# Side-chain changes in a minibinder against a CCA-adding enzyme C-terminal domain

A helical surface that mixes leucine, valine and alanine with lysine and arginine poses two problems at once. A binder must shield the nonpolar groups from water while leaving the positive charges beside them solvated or paired. The site studied here was such a surface, on a CCA-adding enzyme C-terminal domain-containing protein from Chloroflexota, and the binder was a 91-residue helical design. All structures and effects on binding were computational predictions, and none was measured.

Target sequence: MKRLNPPAKLTRVVKDTARLKLHLPLLNNPSLKPSEIYYFLQEYAPLAIKANIIAEDEPMIRQHLELFFSKLRYVKPCLNGEELQRLGIPAGTKLGEILEILHKARLDGEVTTKDDEEKLAQRLKP

Starting binder sequence: MSEEEERREFMRRYLEMLEDTAELVLRVLQEEGIDDLSEEQIAEAFAKGLSALEPMIREAMRGGFDPEAARRKLEEIKEFVKEKVRELRRQ

This is the structural model for those sequences.
């Protein structure tokens, strides 16, 4: 028999749906970069984003939500931490900063291949 | 209080009301014994319900805070959400 308390996952989805609804006007901006859309939406549960896609009447807001839900949330750098360390980047804060820069660059289409990421990572080495 | 401070405080109270409504929705689902809807269906109903209620919630928060008026508004939201969930079950 299931417990009477709501599951923590469903609780988060419902609360995220409400919080996201309040902030949707921030997505009504044609100048937003994919990375900015990603950073606004990454903390929300995916089902909360899908629910707001279904409920939203404003085409630009819906477009930005759909871009994140179908594509951006799956975007990751090609290089991982181990590969960056093999390139000479020490573990710690610098490694994390470079991963974040690579991620932003891929989100925004500034790098598209692993070779491009390696070139960018080499430029950022201390 | 400046106009900007009043706007910020209104938005904070509005967010609190939305979060309280979310908890109310979950309680309604438990009380109605509704366990045959997916998380997606519940989130969809909630998002659609909030769109219909948002102007009412904003107007209530603008008119000054009255605990009894807020309680009555939350009961209206509760009944609205119950009806929307029941509509989804009929599909």
């Amino acid at each position: 028999m299931k417990r009477l308390n709501p599951p923590a996952k469903l609780t988060r989805v419902v609360k995220d749906t409400a919080r996201l609804k309040l902030h949707l006007p921030l997505l009504n901006n044609p100048s937003l970069k994919p990375s900015e859309i990603y950073y606004f939406l990454q903390e929300y549960a995916p089902l909360a984003i899908k629910a707001n896609i279904i409920a939203e009447d404003e085409p630009m807001i819906r477009q930005h939500l759909e871009l994140f839900f179908s594509k951006l949330r799956y975007v990751k750098p090609c290089l991982n931490g181990e590969e960056l360390q093999r390139l000479g980047i020490p573990a710690g804060t610098k490694l994390g900063e470079i991963l974040e820069i690579l991620h932003k660059a891929r989100l925004d289409g500034e790098v598209t291949t692993k070779d491009d990421e390696e070139k960018l990572a080499q430029r950022l080495k201390p | 209080m400046s106009e900007e401070e009043e706007r910020r405080e209104f938005m904070r109270r509005y967010l609190e009301m939305l979060e309280d409504t979310a908890e109310l929705v979950l309680r309604v689902l438990q009380e109605e014994g509704i366990d045959d809807l997916s998380e997606e269906q519940i989130a969809e109903a909630f998002a659609k319900g909030l769109s219909a209620l948002e102007p009412m919630i904003r107007e209530a928060m603008r008119g000054g805070f009255d605990p009894e008026a807020a309680r009555r508004k939350l009961e209206e939201i509760k009944e609205f959400v119950k009806e929307k969930v029941r509509e989804l079950r009929r599909q």

The starting design met the target with its first two helices. Each step made one change to the parent sequence, meaning the best design up to that point, and was compared with it.

## Step 1: L15→W

The L15→W variant ranked worse than the parent sequence. Binder L15, in helix 1, had rested against target R19 and L22, and with tryptophan there the binder could not be placed on the target with confidence. Leucine suits both another leucine and the hydrocarbon stem of an arginine, whereas the broad indole ring was probably too large for the space. L15 was retained.

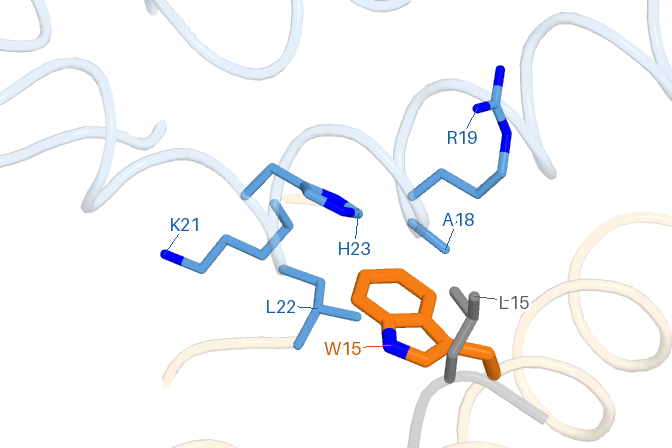
L15→W with the variant laid onto the parent's pose, showing the old side chain in gray, the new one in orange and target A18, R19, K21, L22 and H23 in blue. The close-ups each come from a single predicted structure, whose polar contacts are dashed; only those that persist from model to model count as bonds in the text.

## Step 2: Y14→K

Changing Y14→K in helix 1 left the ranking about the same. The tyrosine had packed against target L22, and the lysine did likewise. Its methylene chain could apparently stand in for the ring, which suggested that this contact did not require an aromatic group. The parent sequence kept Y14.

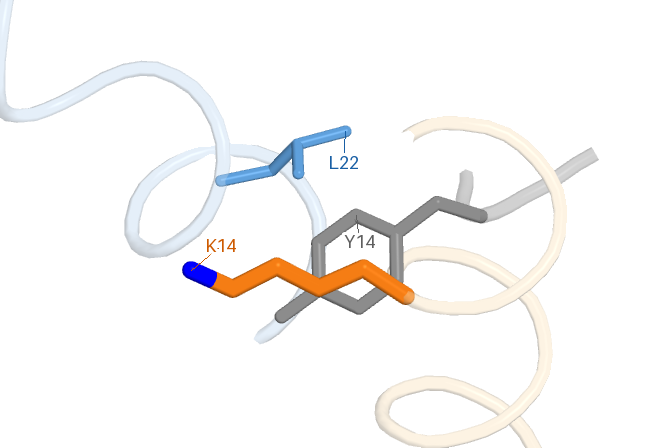
The binder change Y14→K beside target L22.

## Step 3: E40→R

With E40→R, in helix 2, the design ranked worse. The glutamate had lain against target L47 and K50 and formed a salt bridge with the lysine. No reliable binding geometry emerged for the variant. Reversing the charge probably replaced an attraction to target K50 with a repulsion, and the change was discarded.

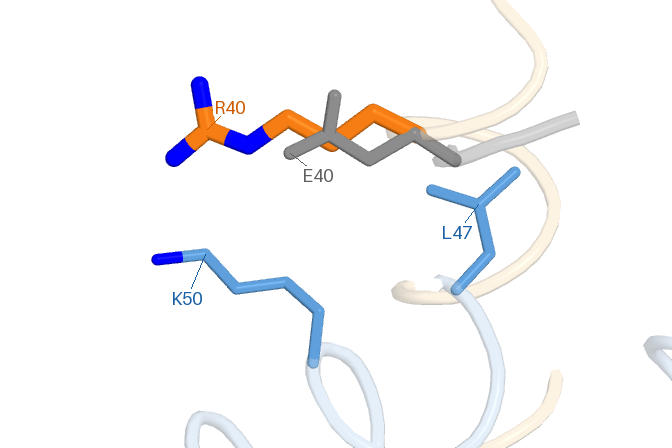
The binder change E40→R with target L47 and K50.

## Step 4: L18→E

L18→E also ranked worse. Binder L18, in helix 1, had covered target A18 and L22, both nonpolar, and the variant's position on the target was uncertain. A carboxylate in this patch would have to give up water with little compensation, a likely reason for the decline. The leucine stayed.

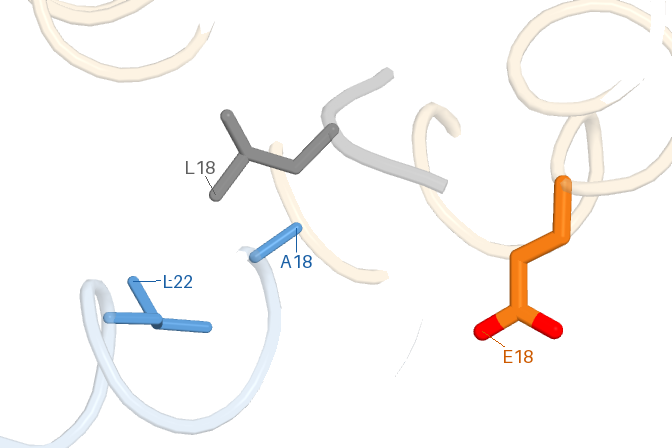
L18→E near target A18 and L22, with the variant superimposed on the parent's pose.

## Step 5: I42→M

The design carrying I42→M in helix 2 ranked worse than the parent sequence. Isoleucine had contacted target L10, while the methionine variant gave no dependable model of the complex. Since both residues are nonpolar, hydrophobicity alone seemed insufficient, and the compact, branched isoleucine may have fitted better than a longer, more flexible chain. I42 was kept.

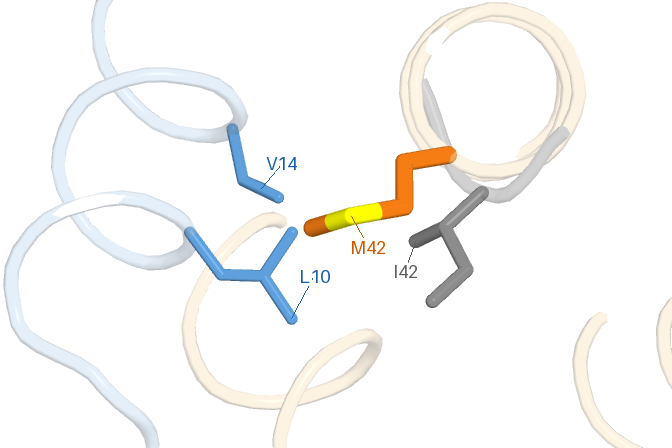
I42→M near target L10 and V14, with the variant laid onto the parent's pose.

## Step 6: E44→W

E44→W ranked about level with the parent sequence. At this helix 2 position, glutamate and tryptophan each leaned on target I54. The larger ring was thus accommodated in this pose, but it found no new partner and brought no evident benefit. The change was not carried forward.

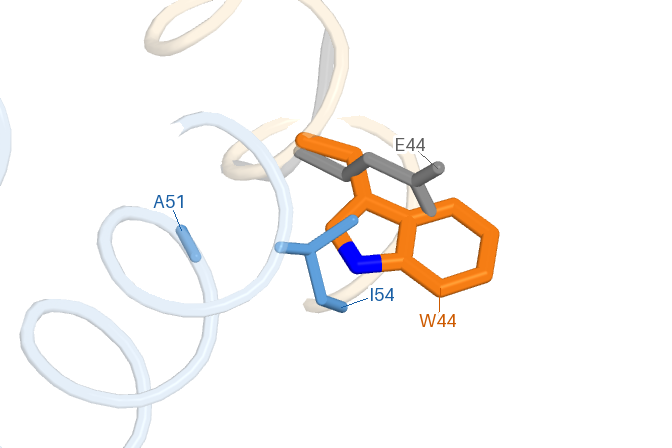
The binder change E44→W with target A51 and I54.

## Step 7: L15→F

Introducing L15→F made the design rank worse. The leucine's packing against target R19 and L22 gave way to a complex too uncertain to interpret. Phenylalanine and tryptophan had now both fallen short at this helix 1 position, suggesting that it suited a moderate aliphatic side chain better than a rigid aromatic ring. The starting design remained the parent sequence.

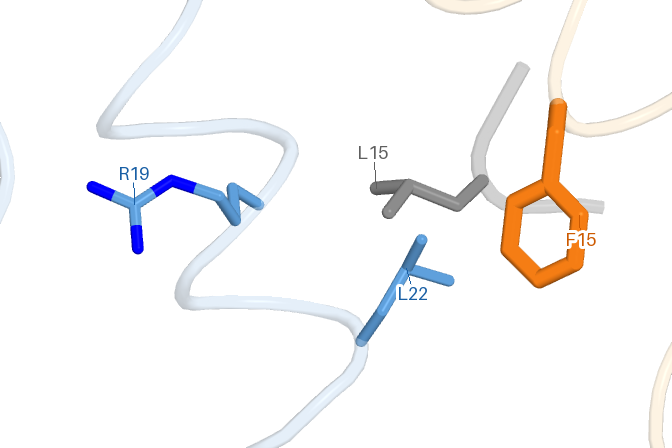
The binder change L15→F beside target R19 and L22.

## Step 8: D36→R

The D36→R variant ranked far better and became the parent sequence. Position 36 lay in the loop between binder helices 1 and 2, and neither aspartate nor arginine made a consistent contact with the target. The differences appeared elsewhere. Binder L15 gained packing against target A18, and binder L50 reached target T17 and A55, while the salt bridge between binder E23 and target K15 was lost.

The contacts did not explain how the loop change produced these effects. One possibility is that the charge reversal altered the loop's preferred shape, and with it the way the two helices presented their nonpolar faces.

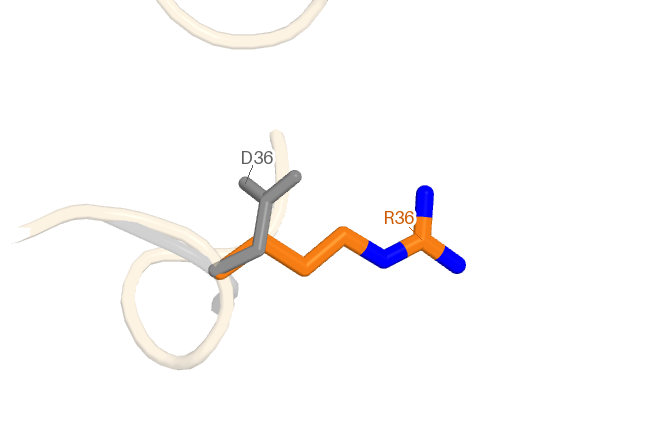
D36→R with the previous binder laid onto the new pose and no target residue near enough to be drawn.

## Step 9: E39→G

Against the new parent sequence, E39→G ranked far worse. Binder E39, near the start of helix 2, had formed a salt bridge with target K9, and the glycine variant had no well-defined placement. Glycine cannot make that ion pair and also tends to destabilize helices, so either effect may have contributed. E39 was retained.

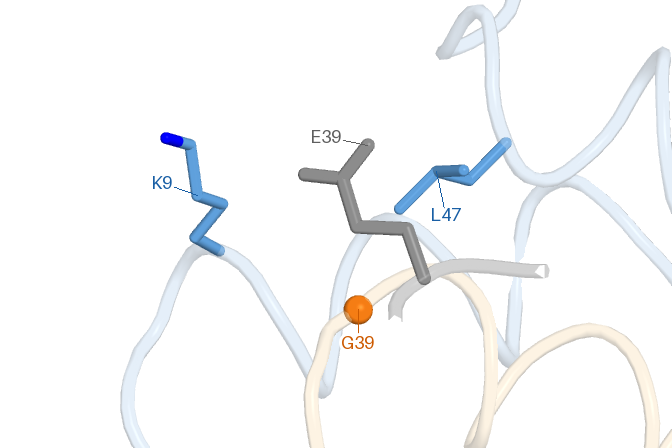
The binder change E39→G with target K9 and L47.

## Step 10: E19→W

E19→W, in helix 1, ranked better and was carried forward alongside R36. The glutamate had touched target A18, whereas the tryptophan lay against target K15, and the binder shifted on the target. An indole ring can pack along the hydrocarbon portion of a lysine, and removing a carboxylate from beside an alanine may also have helped. Because the pose moved, the gain could not be assigned to the new contact alone.

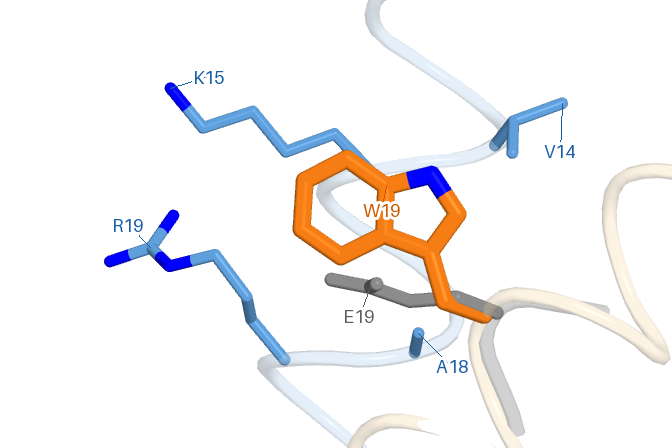
The binder change E19→W with target V14, K15, A18 and R19.

## Step 11: A22→W

Adding A22→W to the parent sequence, which now held R36 and W19, gave a design that ranked far worse. Binder A22 in helix 1 had sat against target V14, but the tryptophan kept no stable contact with the target. The helices probably approached closely enough here to admit a methyl group and exclude an indole. The alanine was kept.

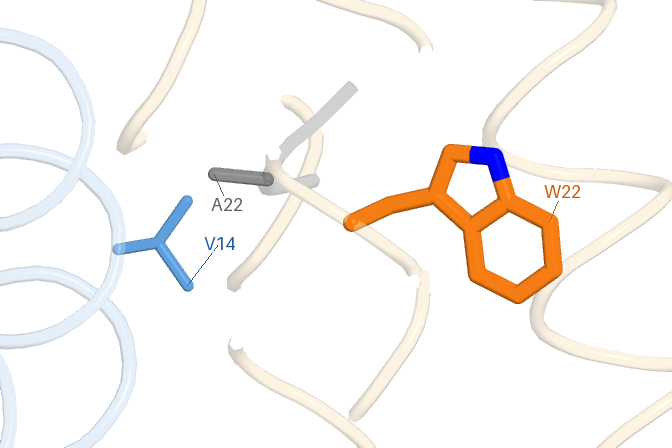
The binder change A22→W beside target V14.

## Step 12: E44→R

The E44→R variant ranked far worse and was set aside. In the parent sequence this helix 2 glutamate only grazed target I54, and the arginine had no persistent partner on the target. The loss of so slight a contact did not account for so large a fall. Added positive charge near a lysine-bearing surface may have been unfavorable, although no specific repulsion was identified.

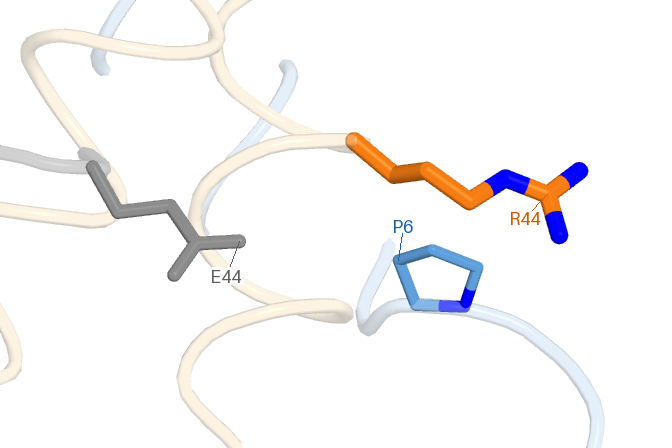
E44→R and target P6, with the previous binder superimposed on the new pose.

## Step 13: E44→W

E44→W, made this time in the presence of R36 and W19, ranked far worse. The glutamate's marginal contact with target I54 was replaced by an unresolved binding geometry, and E44 again stayed. The same change had been neutral in step 6, so its effect depended on the rest of the sequence. The shifted pose may have been less tolerant of large side chains here, which would also fit the arginine result, but the contacts did not establish a cause.

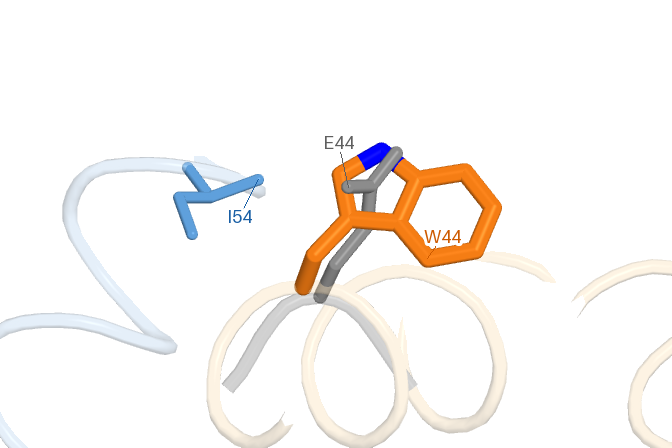
The binder change E44→W beside target I54.

## Step 14: F46→N

With F46→N the design ranked far worse. From helix 2, the phenylalanine had spanned target V13, V14 and T17, and the asparagine variant could not be positioned reliably. A short polar amide would cover little of this methyl-rich surface, so the change probably removed a central piece of hydrophobic packing. F46 was retained.

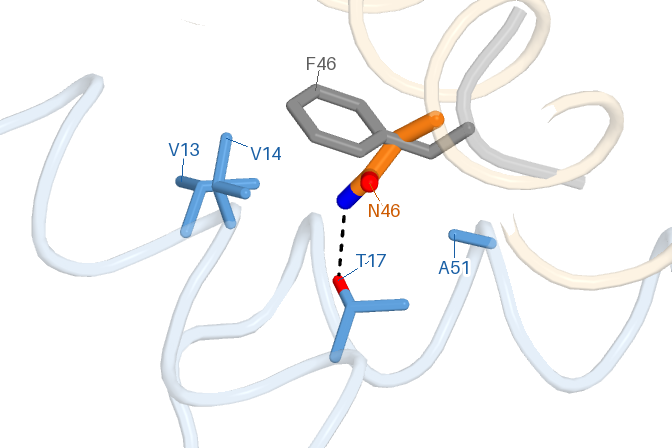
The binder change F46→N with target V13, V14, T17 and A51.

## Step 15: S51→Y

S51→Y, in helix 2, ranked far worse than the parent sequence. The serine had just brushed target A55, while the tyrosine made no lasting contact and the binder moved. Binder M17 came against target A18 and K21, and binder loop residue I34 lost its packing on target L10. The bulky ring may have been incompatible with the earlier arrangement, and the new contacts evidently did not compensate. The change was dropped.

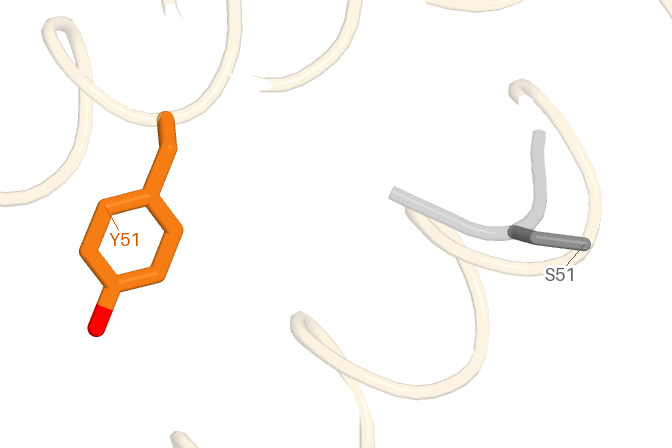
S51→Y with the previous binder laid onto the new pose and no target residue close enough to appear.

## Step 16: E54→M

The E54→M variant ranked far worse and was not adopted. Binder E54 in helix 2 had formed a salt bridge with target K21, whereas methionine did not consistently reach the target. The pose shifted, and binder I34 again parted from target L10. The ion pair may have held one end of the interface in register, so that its removal disturbed packing at the other.

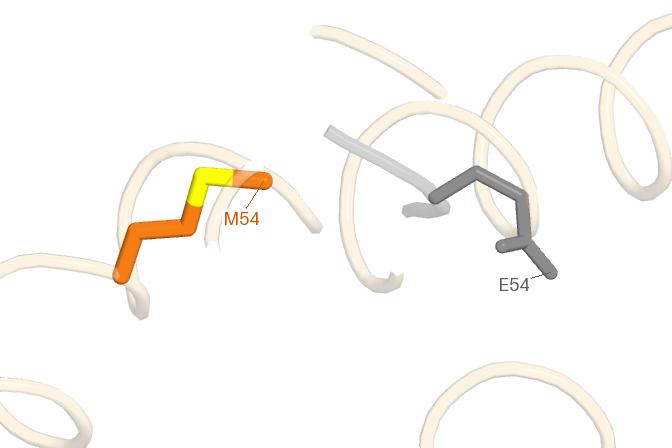
E54→M with the previous binder superimposed on the new pose and no target residue within drawing range.

## The resulting design

The best design was the one from step 10, carrying D36→R and E19→W. It ranked far better than the starting design, and its interface was predicted with confidence.

Final binder sequence: MSEEEERREFMRRYLEMLWDTAELVLRVLQEEGIDRLSEEQIAEAFAKGLSALEPMIREAMRGGFDPEAARRKLEEIKEFVKEKVRELRRQ

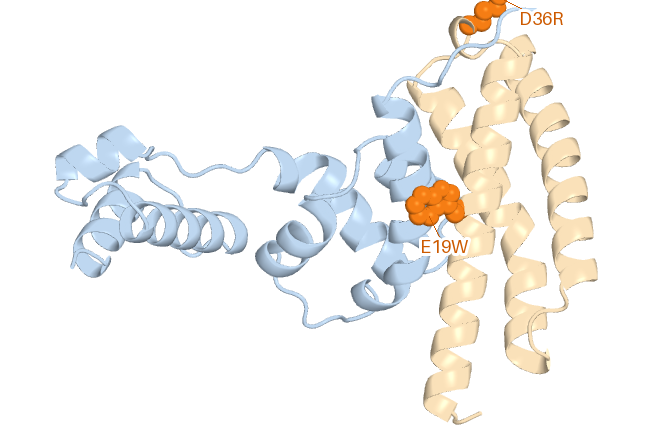
The whole final complex, with the target in pale blue, the binder in pale orange and the changed binder side chains, W19 and R36, as orange spheres.

## What the target wants from a binder

The predictions favored a nonpolar face closely matched to the target in side-chain size. On binder helix 1, M11, Y14, L15 and L18 gathered around target L22, W19 lay against target K15, A22 met target V14, and L26 covered target P6, L10 and V14. Binder I34 added a loop contact with target L10. On binder helix 2, F46 covered target V13, V14 and T17, and I42 now met target L47. The small binder residues A43 and A47 sat against the target helix bearing A51, and binder L50 reached target T17, K21, N52 and A55. Among the residues compared, the preferences in the binder were leucine at 15 and 18, tryptophan at 19, alanine at 22, isoleucine at 42 and phenylalanine at 46, while position 14 accepted tyrosine or lysine.

Around this face, the predictions favored glutamates opposite target lysines, with binder E40 pairing with target K50 and binder E54 with target K21. Glutamate was also preferred to glycine at binder position 39, although its bridge to target K9 was not among the final contacts. Acidic residues were not preferred everywhere, since the largest gain came from arginine replacing aspartate in the loop at binder position 36, without a stable contact of its own.

The changes to avoid in the binder, according to these predictions, were aromatic bulk at 15, 22 or 51, polar groups in place of L18 or F46, and loss of the glutamates that paired with lysines. Once R36 and W19 were present, the predictions also favored keeping glutamate at 44 over arginine or tryptophan, despite its faint contact with the target.